# A nanobody against gamma-glutamylcyclotransferase

The starting design was a nanobody (VHH) that sat against a gamma-glutamylcyclotransferase from Lachnospiraceae, using all three CDR loops and part of its framework. Every structure and binding effect described here was computed, not measured.

Target sequence: MIHRREIIMKLYVAYGSNLDKEQMKYRCPSARPVQSGYLDNWQLIYRGSKTGAYASIRYKKGCRVPVGLWEITKHDERFLDRYEGYPIFYQKKNIFVHLGDGSRVKAMVYIMRSDASPGTPSKQYLRTILRGYADFGLDESYLIRSILQSQQETGKERE

Starting design: EVQLVESGGGLVQTGGSLRLSCTASGSISSFNRMGWYRQVPGTQYELVAGIYSGGIKGYEDSVKGRFTISRDNAKNTLYLQMNSLKPEDTGMYYCAGRAGPGGSLSWGQGTQVTVSS

This is the structural model for those sequences.
């Protein structure tokens, strides 16, 4: 009899550059894409620098954020923690993801600290996110609206 | 391409202080966030202090109130002031920075901090 250890996988929600399957392959080679979904009553935002801002989410009734779900190992999570700068730059939360069949699942998500200032994402960062939208079949209109909103917030601080 | 070089580590008694410095080969202002990581041999890298280019700072719970991160763009240097040092603060300390999301994290070579009991 061969004794087999079960590997425990965790569900992780990506809404930014970790949607890009090719990039995620290098960051977390054990991670597996699962499916897409939505975070209802959350809004995609950009913070931390005026012109090279990092993606985050904030609670906003009536909004939603399209996302990709990953299965990750503990090793993958440790790498992501280091790369994202948990717990200093990003916090972790468990959040419900609404799926296409009407069900929902609980998954881990990184959210920036609320005191980071607004900004706009770089062109290179947006290209990576857009590839990830294509990889997961996400509705790009949500990304476009988030960019326009970030420009308006950053533009209000210019004079 | 931008290199980070740490200095200021050493041997210190419990309760003592050290000031770590990190100098960049290019302009430090090119990093929109920076931080100090530490590693005890055989363990994971641990982010202990971080700072955004706008000046907002954060600390890991075990160092809060004892460590202070700061950056001086005129001197092209990131600092970590470490006070009230404990033996569990012993480790290799690394300066790290990133110009923005999606890019790689730039690392220094590290500086050793040893806190004797």
């Amino acid at each position: 009899m061969i004794h087999r250890r079960e590997i425990i996988m965790k569900l992780y929600v990506a809404y930014g550059s970790n949607l890009d399957k090719e990039q995620m392959k290098y960051r977390c080679p054990s991670a597996r894409p699962v499916q897409s979904g939505y975070l209802d009553n959350w809004q995609l935002i950009y913070r931390g620098s005026k012109t090279g801002a990092y993606a985050s989410i904030r609670y906003k009734k009536g909004c939603r954020v399209p996302v990709g779900l990953w299965e990750i190992t503990k090793h993958d999570e440790r790498f992501l923690d280091r790369y994202e700068g948990y717990p200093i730059f990003y916090q972790k939360k468990n959040i419900f993801v609404h799926l296409g069949d009407g069900s929902r699942v609980k998954a881990m998500v990184y959210i920036m600290r609320s005191d980071a200032s607004p900004g706009t994402p770089s062109k290179q960062y947006l290209r990576t996110i857009l590839r990830g939208y294509a990889d997961f079949g996400l509705d790009e209109s949500y990304l476009i609206r988030s960019i326009l909103q970030s420009q308006q917030e950053t533009g209000k601080e210019r004079e | 391409e931008v290199q980070l070089v740490e200095s200021g580590g050493g041997l210190v008694q419990t309760g003592g202080s050290l000031r770590l410095s990190c100098t960049a080969s290019g302009s430090i202002s090119s990093f929109n966030r920076m931080g100090w990581y530490r590693q005890v041999p055989g363990t994971q890298y641990e982010l202990v202090a971080g700072i955004y280019s706008g000046g907002i700072k954060g600390y890991e719970d075990s160092v809060k109130g004892r460590f202070t991160i700061s950056r001086d763009n005129a001197k092209n240097t990131l600092y970590l002031q470490m006070n009230s040092l404990k033996p569990e603060d012993t480790g290799m300390y690394y300066c790290a920075g990133r110009a923005g999301p999606g890019g790689s994290l730039s690392w220094g070579q590290g500086t050793q901090v040893t806190v004797s009991s």

Residues are numbered sequentially along each chain, not by an antibody scheme. The site centred on the target's aromatic residues Y54, Y83 and F89. From CDR1, N32 hydrogen-bonded to target Y54 and the G52 backbone, while R33 lay against target Y54 and F89. In CDR3, R98 spanned target Y54 and Y83, and P101 rested on target A53, Y54 and Y125. CDR2 placed Y52 beside target F89 and I56 against target D115. Framework residues Y37, Q44, Y45 and L47 met target R78, R82, G85, I88 and F89.

Each mutant was made from, and compared with, the best design so far, called the reference.

## CDR3 and the target's tyrosines

P101T+G103R was a far poorer predicted binder. Threonine gave up proline's packing against target A53, Y54 and Y125 and only grazed Q124. Binder R103 reached target Y26 and R27, and the backbone hydrogen bond to target Y83 passed from binder position 103 to G102. CDR1 and CDR2 also lost packing, suggesting a disturbance beyond CDR3.

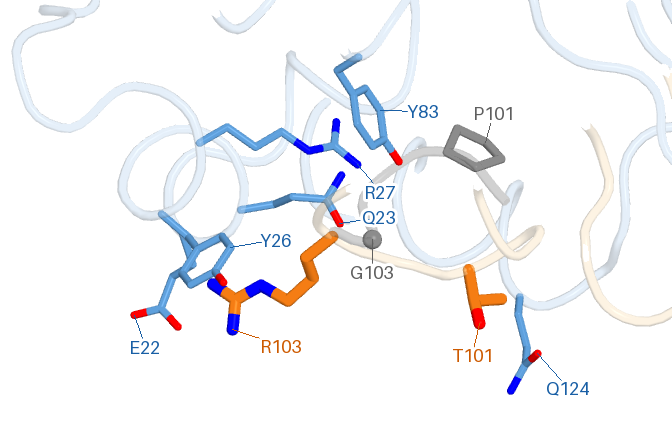
P101T+G103R near target Y26, R27, Y83 and Q124, with the old binder laid onto the new pose, old side chains gray, new ones orange and target residues blue. In every panel, a dashed line is a polar contact in that particular model; the text follows the consensus of the predictions, so the two can differ.

I56T+R98L was predicted to impair binding severely. Leucine still lay against target Y54 and Y83 but could not replace arginine's hydrogen bonds to the Y83 backbone and side chain, so hydrophobic contact alone may be insufficient here. Binder T56 also had little contact with target D115.

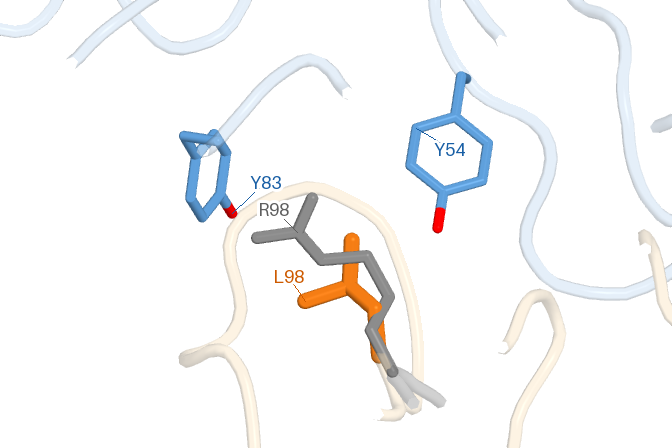
R98L beside target Y54 and Y83.

For R98K+G102P, the predicted effect was strongly negative. The mutant could not be placed reliably, leaving no contacts to explain the result. In general, lysine keeps arginine's charge without its flat array of hydrogen-bond donors, and proline restricts a backbone that glycine leaves flexible.

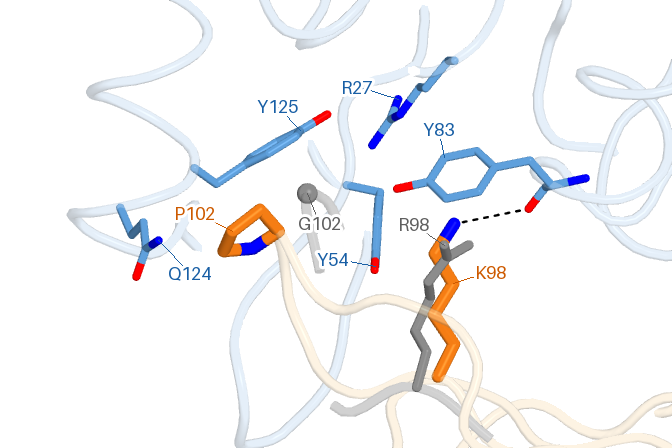
R98K+G102P with target R27, Y54, Y83, Q124 and Y125.

G102E+G103F was a better predicted binder and became the reference. Where binder G102 had only brushed the surface, glutamate hydrogen-bonded to target S122 and lay along Q124 and Y125. Binder F103 made no lasting contact, and that position's backbone bond to target Y83 disappeared. The contacts pointed to the glutamate's reach and polar tip, although neither substitution was tested alone.

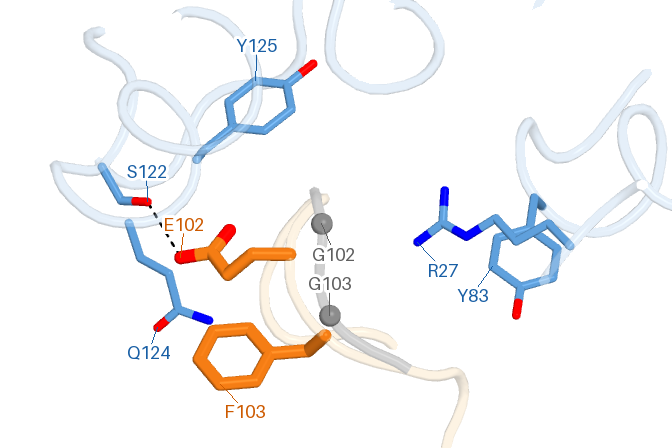
G102E+G103F with target R27, Y83, S122, Q124 and Y125.

N32G+E102G was expected to be a much weaker binder. Binder G32 lost the packing against target S49 and Y54 and the hydrogen bonds to G52 and Y54. Binder G102 gave up target S122, Q124 and Y125 for a backbone bond to Y83. Binder I56 and R98 lost packing too, as though removing the side chains had loosened the whole fit.

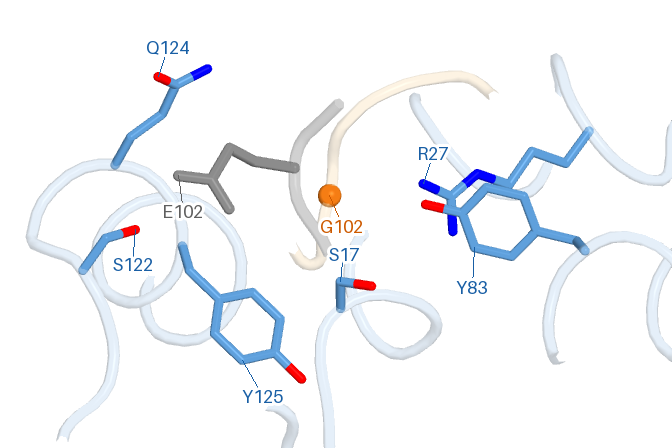
E102G with target R27, Y83, S122, Q124 and Y125.

E102D+L105V had a large negative predicted effect. No dependable binding geometry emerged, so the cause remained open. Aspartate, a methylene shorter than glutamate, might fall short of target S122, but the change at binder L105, which had just grazed target R82, could also have mattered.

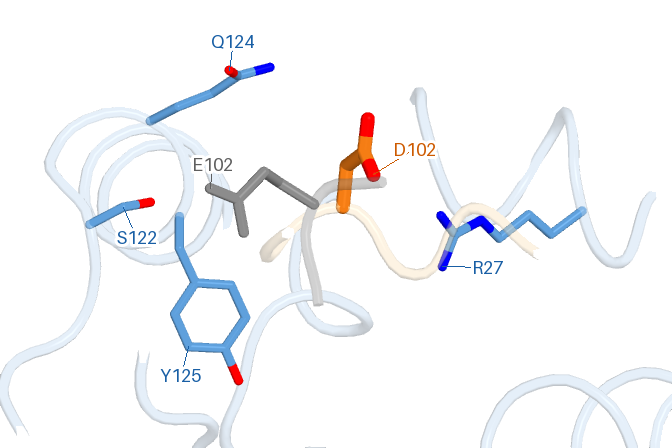
E102D with target R27, S122, Q124 and Y125.

I56S+R98N was a much poorer predicted binder. Both new residues found hydrogen bonds, serine to the backbone of target D115 and asparagine to target Y54, and a positive charge near target R27 was removed. These changes apparently did not repay the loss of arginine's packing across target Y54 and Y83 and its bond to the Y83 backbone. Packing also shifted around binder N32, Y37 and P101.

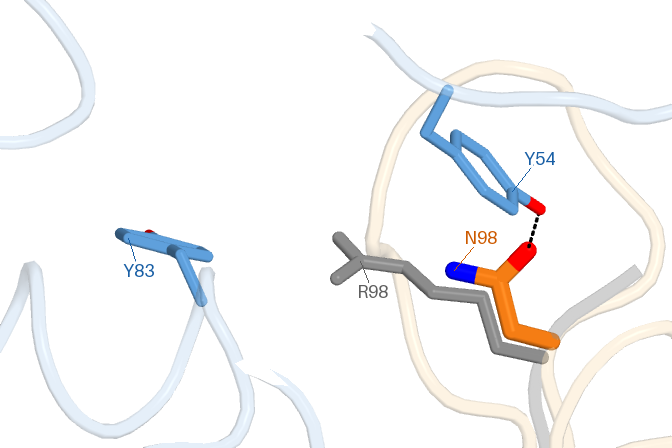
R98N beside target Y54 and Y83.

## CDR1 and its neighbours

M34W+G100Y was predicted to impair binding greatly. In the reference, binder M34 had lightly touched target F89, and binder G100 had skimmed target G52 and Y54. Large aromatic rings may not have fitted there, but the mutant gave no trustworthy complex in which to check.

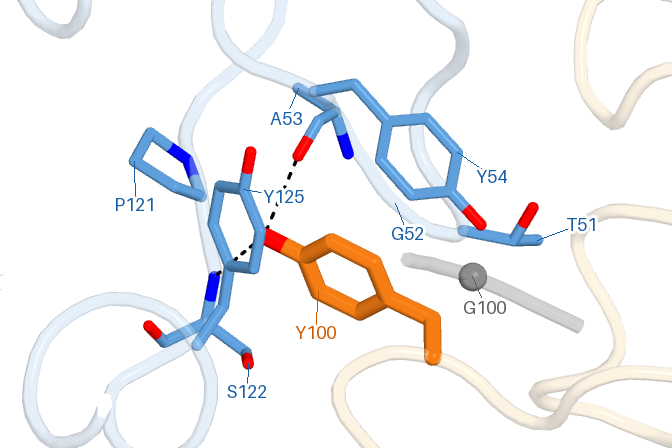
G100Y with target G52, A53, Y54, S122 and Y125.

N32T+G100S was expected to be a weaker binder. Threonine kept the packing against target S49 and Y54 and the hydrogen bond to Y54, but it rested against G52 without bonding to its backbone. Binder S100 made only marginal contact. Asparagine's amide may serve both polar partners better than a single hydroxyl can.

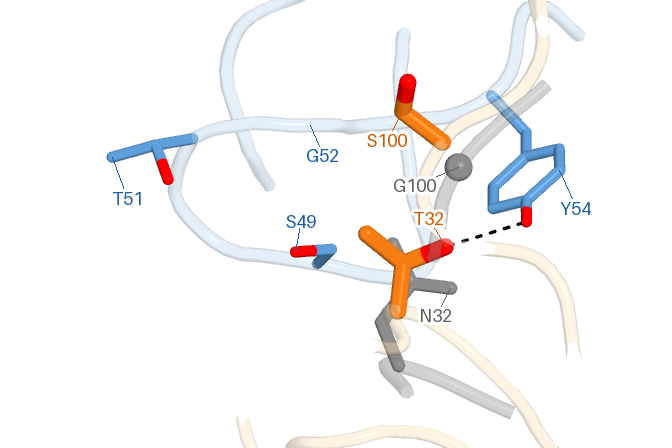
N32T+G100S with target S49, T51, G52 and Y54.

The predicted effect of R33Q+G50D was strongly negative. Binder R33 had covered target Y54 and F89 and bonded to the backbones of Y83 and E84, while binder G50 had lain near target I88 and F89. The mutant's position was uncertain, but a carboxylate beside those hydrophobic residues would plausibly be costly to strip of water.

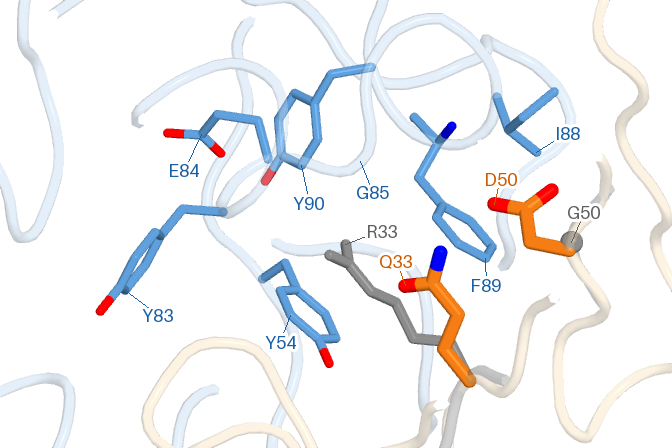
R33Q+G50D laid onto the earlier design's pose, with target Y54, Y83, E84, I88 and F89.

## CDR2 and CDR3 around target F89 and Y83

Y52A+L105W was predicted to improve binding, and both substitutions joined the reference. Alanine surrendered tyrosine's packing against target G48, F89, M112 and A116, while neighbouring binder S53 gained a hydrogen bond to the target G48 backbone. Tryptophan, replacing a leucine that had scarcely met the target, settled against target Y83 and F89 and bonded to the Y83 backbone. Binder R33 meanwhile lost its bonds to the target backbone. An indole offers both a broad aromatic face and a hydrogen-bond donor, which probably suited this patch, although its effect was not separated from that of Y52A.

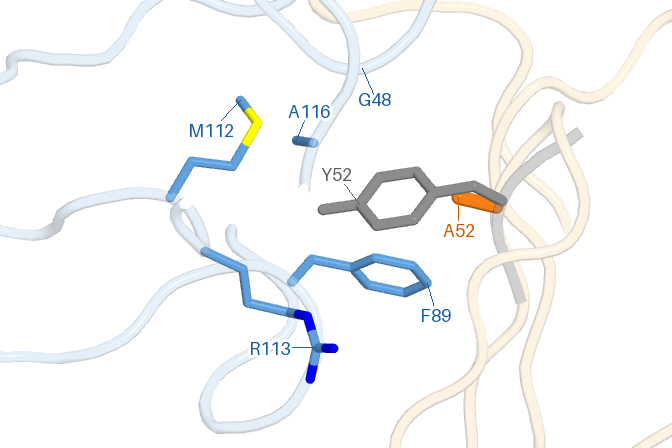
Y52A with target G48, F89, M112, R113 and A116.

G50M+E102T was a far poorer predicted binder than this new reference. It yielded no convincing complex, so any explanation was conjecture. Methionine may have crowded target I88 and F89, and threonine may have lacked glutamate's reach toward target S122, Q124 and Y125.

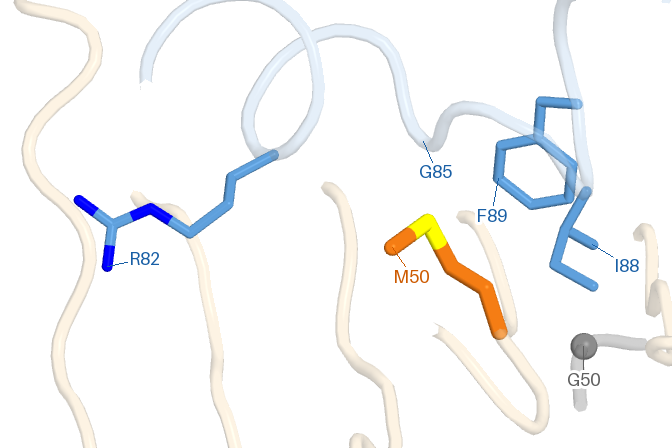
G50M with target R82, G85, I88 and F89.

N32G+G58L was expected to bind much more weakly. Leucine added packing against target I88, F89 and S114, but binder position 32 lost its hold on target S49, G52 and Y54. Binder Y37 and Y45 no longer packed against target R82, and binder S53 lost its bond to target G48. The added hydrophobic contact apparently could not offset these losses.

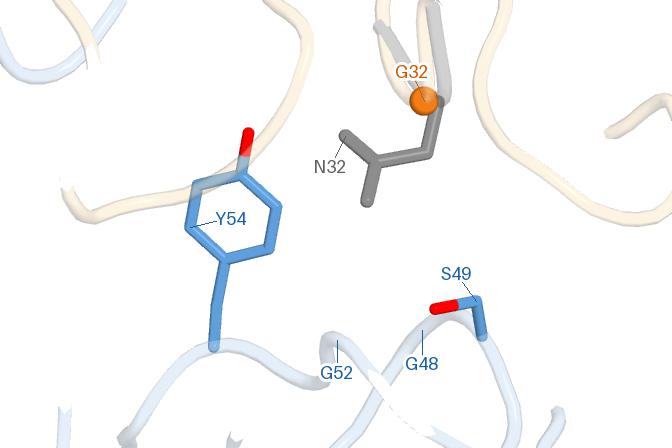
N32G with target G48, S49, G52 and Y54.

For Y59L+R98M, the predicted effect was large and negative. Binder Y59 had only skimmed target I88, whereas binder R98 had held target Y54 and Y83. Methionine is long but lacks arginine's charge and donors; with the mutant's placement unresolved, this remained only a possible cause.

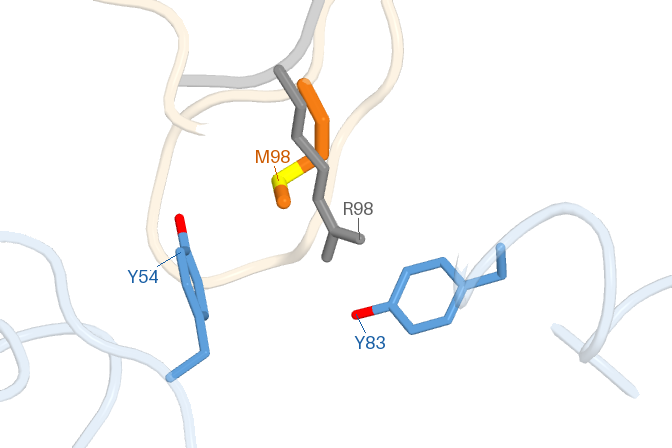
R98M with target Y54 and Y83.

G50D+R98K was predicted to impair binding sharply. No reliable contacts could be assigned. An acid near target I88 and F89, the loss of arginine's hydrogen-bonding geometry at target Y83, or both may have been responsible.

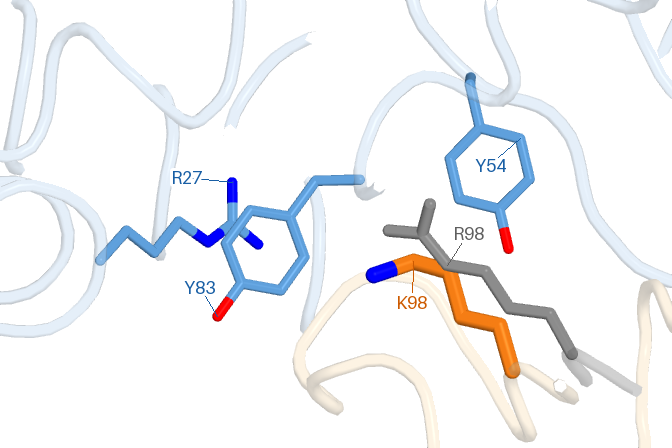
R98K with target R27, Y54 and Y83.

## The interface as a whole

The best design was Y52A+G102E+G103F+L105W, a better predicted binder than the start, with a confidently modelled interface.

Final design: EVQLVESGGGLVQTGGSLRLSCTASGSISSFNRMGWYRQVPGTQYELVAGIASGGIKGYEDSVKGRFTISRDNAKNTLYLQMNSLKPEDTGMYYCAGRAGPEFSWSWGQGTQVTVSS

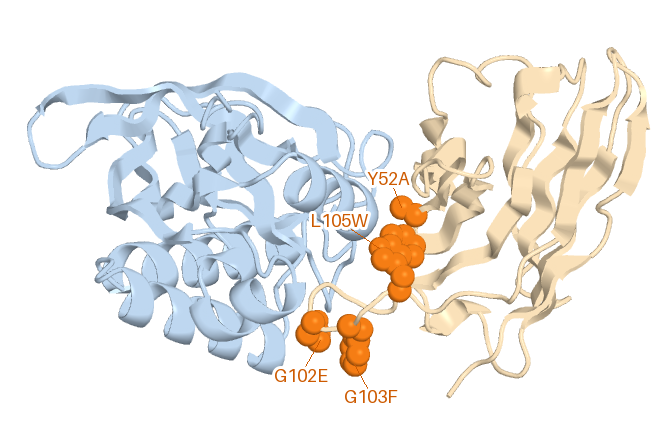
The whole final complex, with the target pale blue, the binder pale orange and the side chains that differ from the start as orange spheres.

The predictions favored a binder that both covered the target's aromatic residues Y54, Y83 and F89 and hydrogen-bonded to the polar groups around them. Arginine at binder position 98, asparagine at 32 and tryptophan at 105 each combined packing with hydrogen bonding, supported by R33 and P101. A long polar side chain, glutamate, at binder position 102 extended the interface to target S122, Q124 and Y125. In the framework, L47 covered target I88 and F89, and the aromatic Y37, Y45 and W107 lay against target R82, though none of these binder positions was varied. Alanine sufficed at binder position 52, at least alongside W105.

The predictions disfavored mutants that replaced binder R98 (even with lysine), N32, R33 or P101, shortened E102, or put charge or bulk at G50 or large rings at positions 34 and 100. Because substitutions always came in pairs, each of these preferences was an inference, firmest for R98, N32, E102 and G50, where predicted binding fell with several different partners.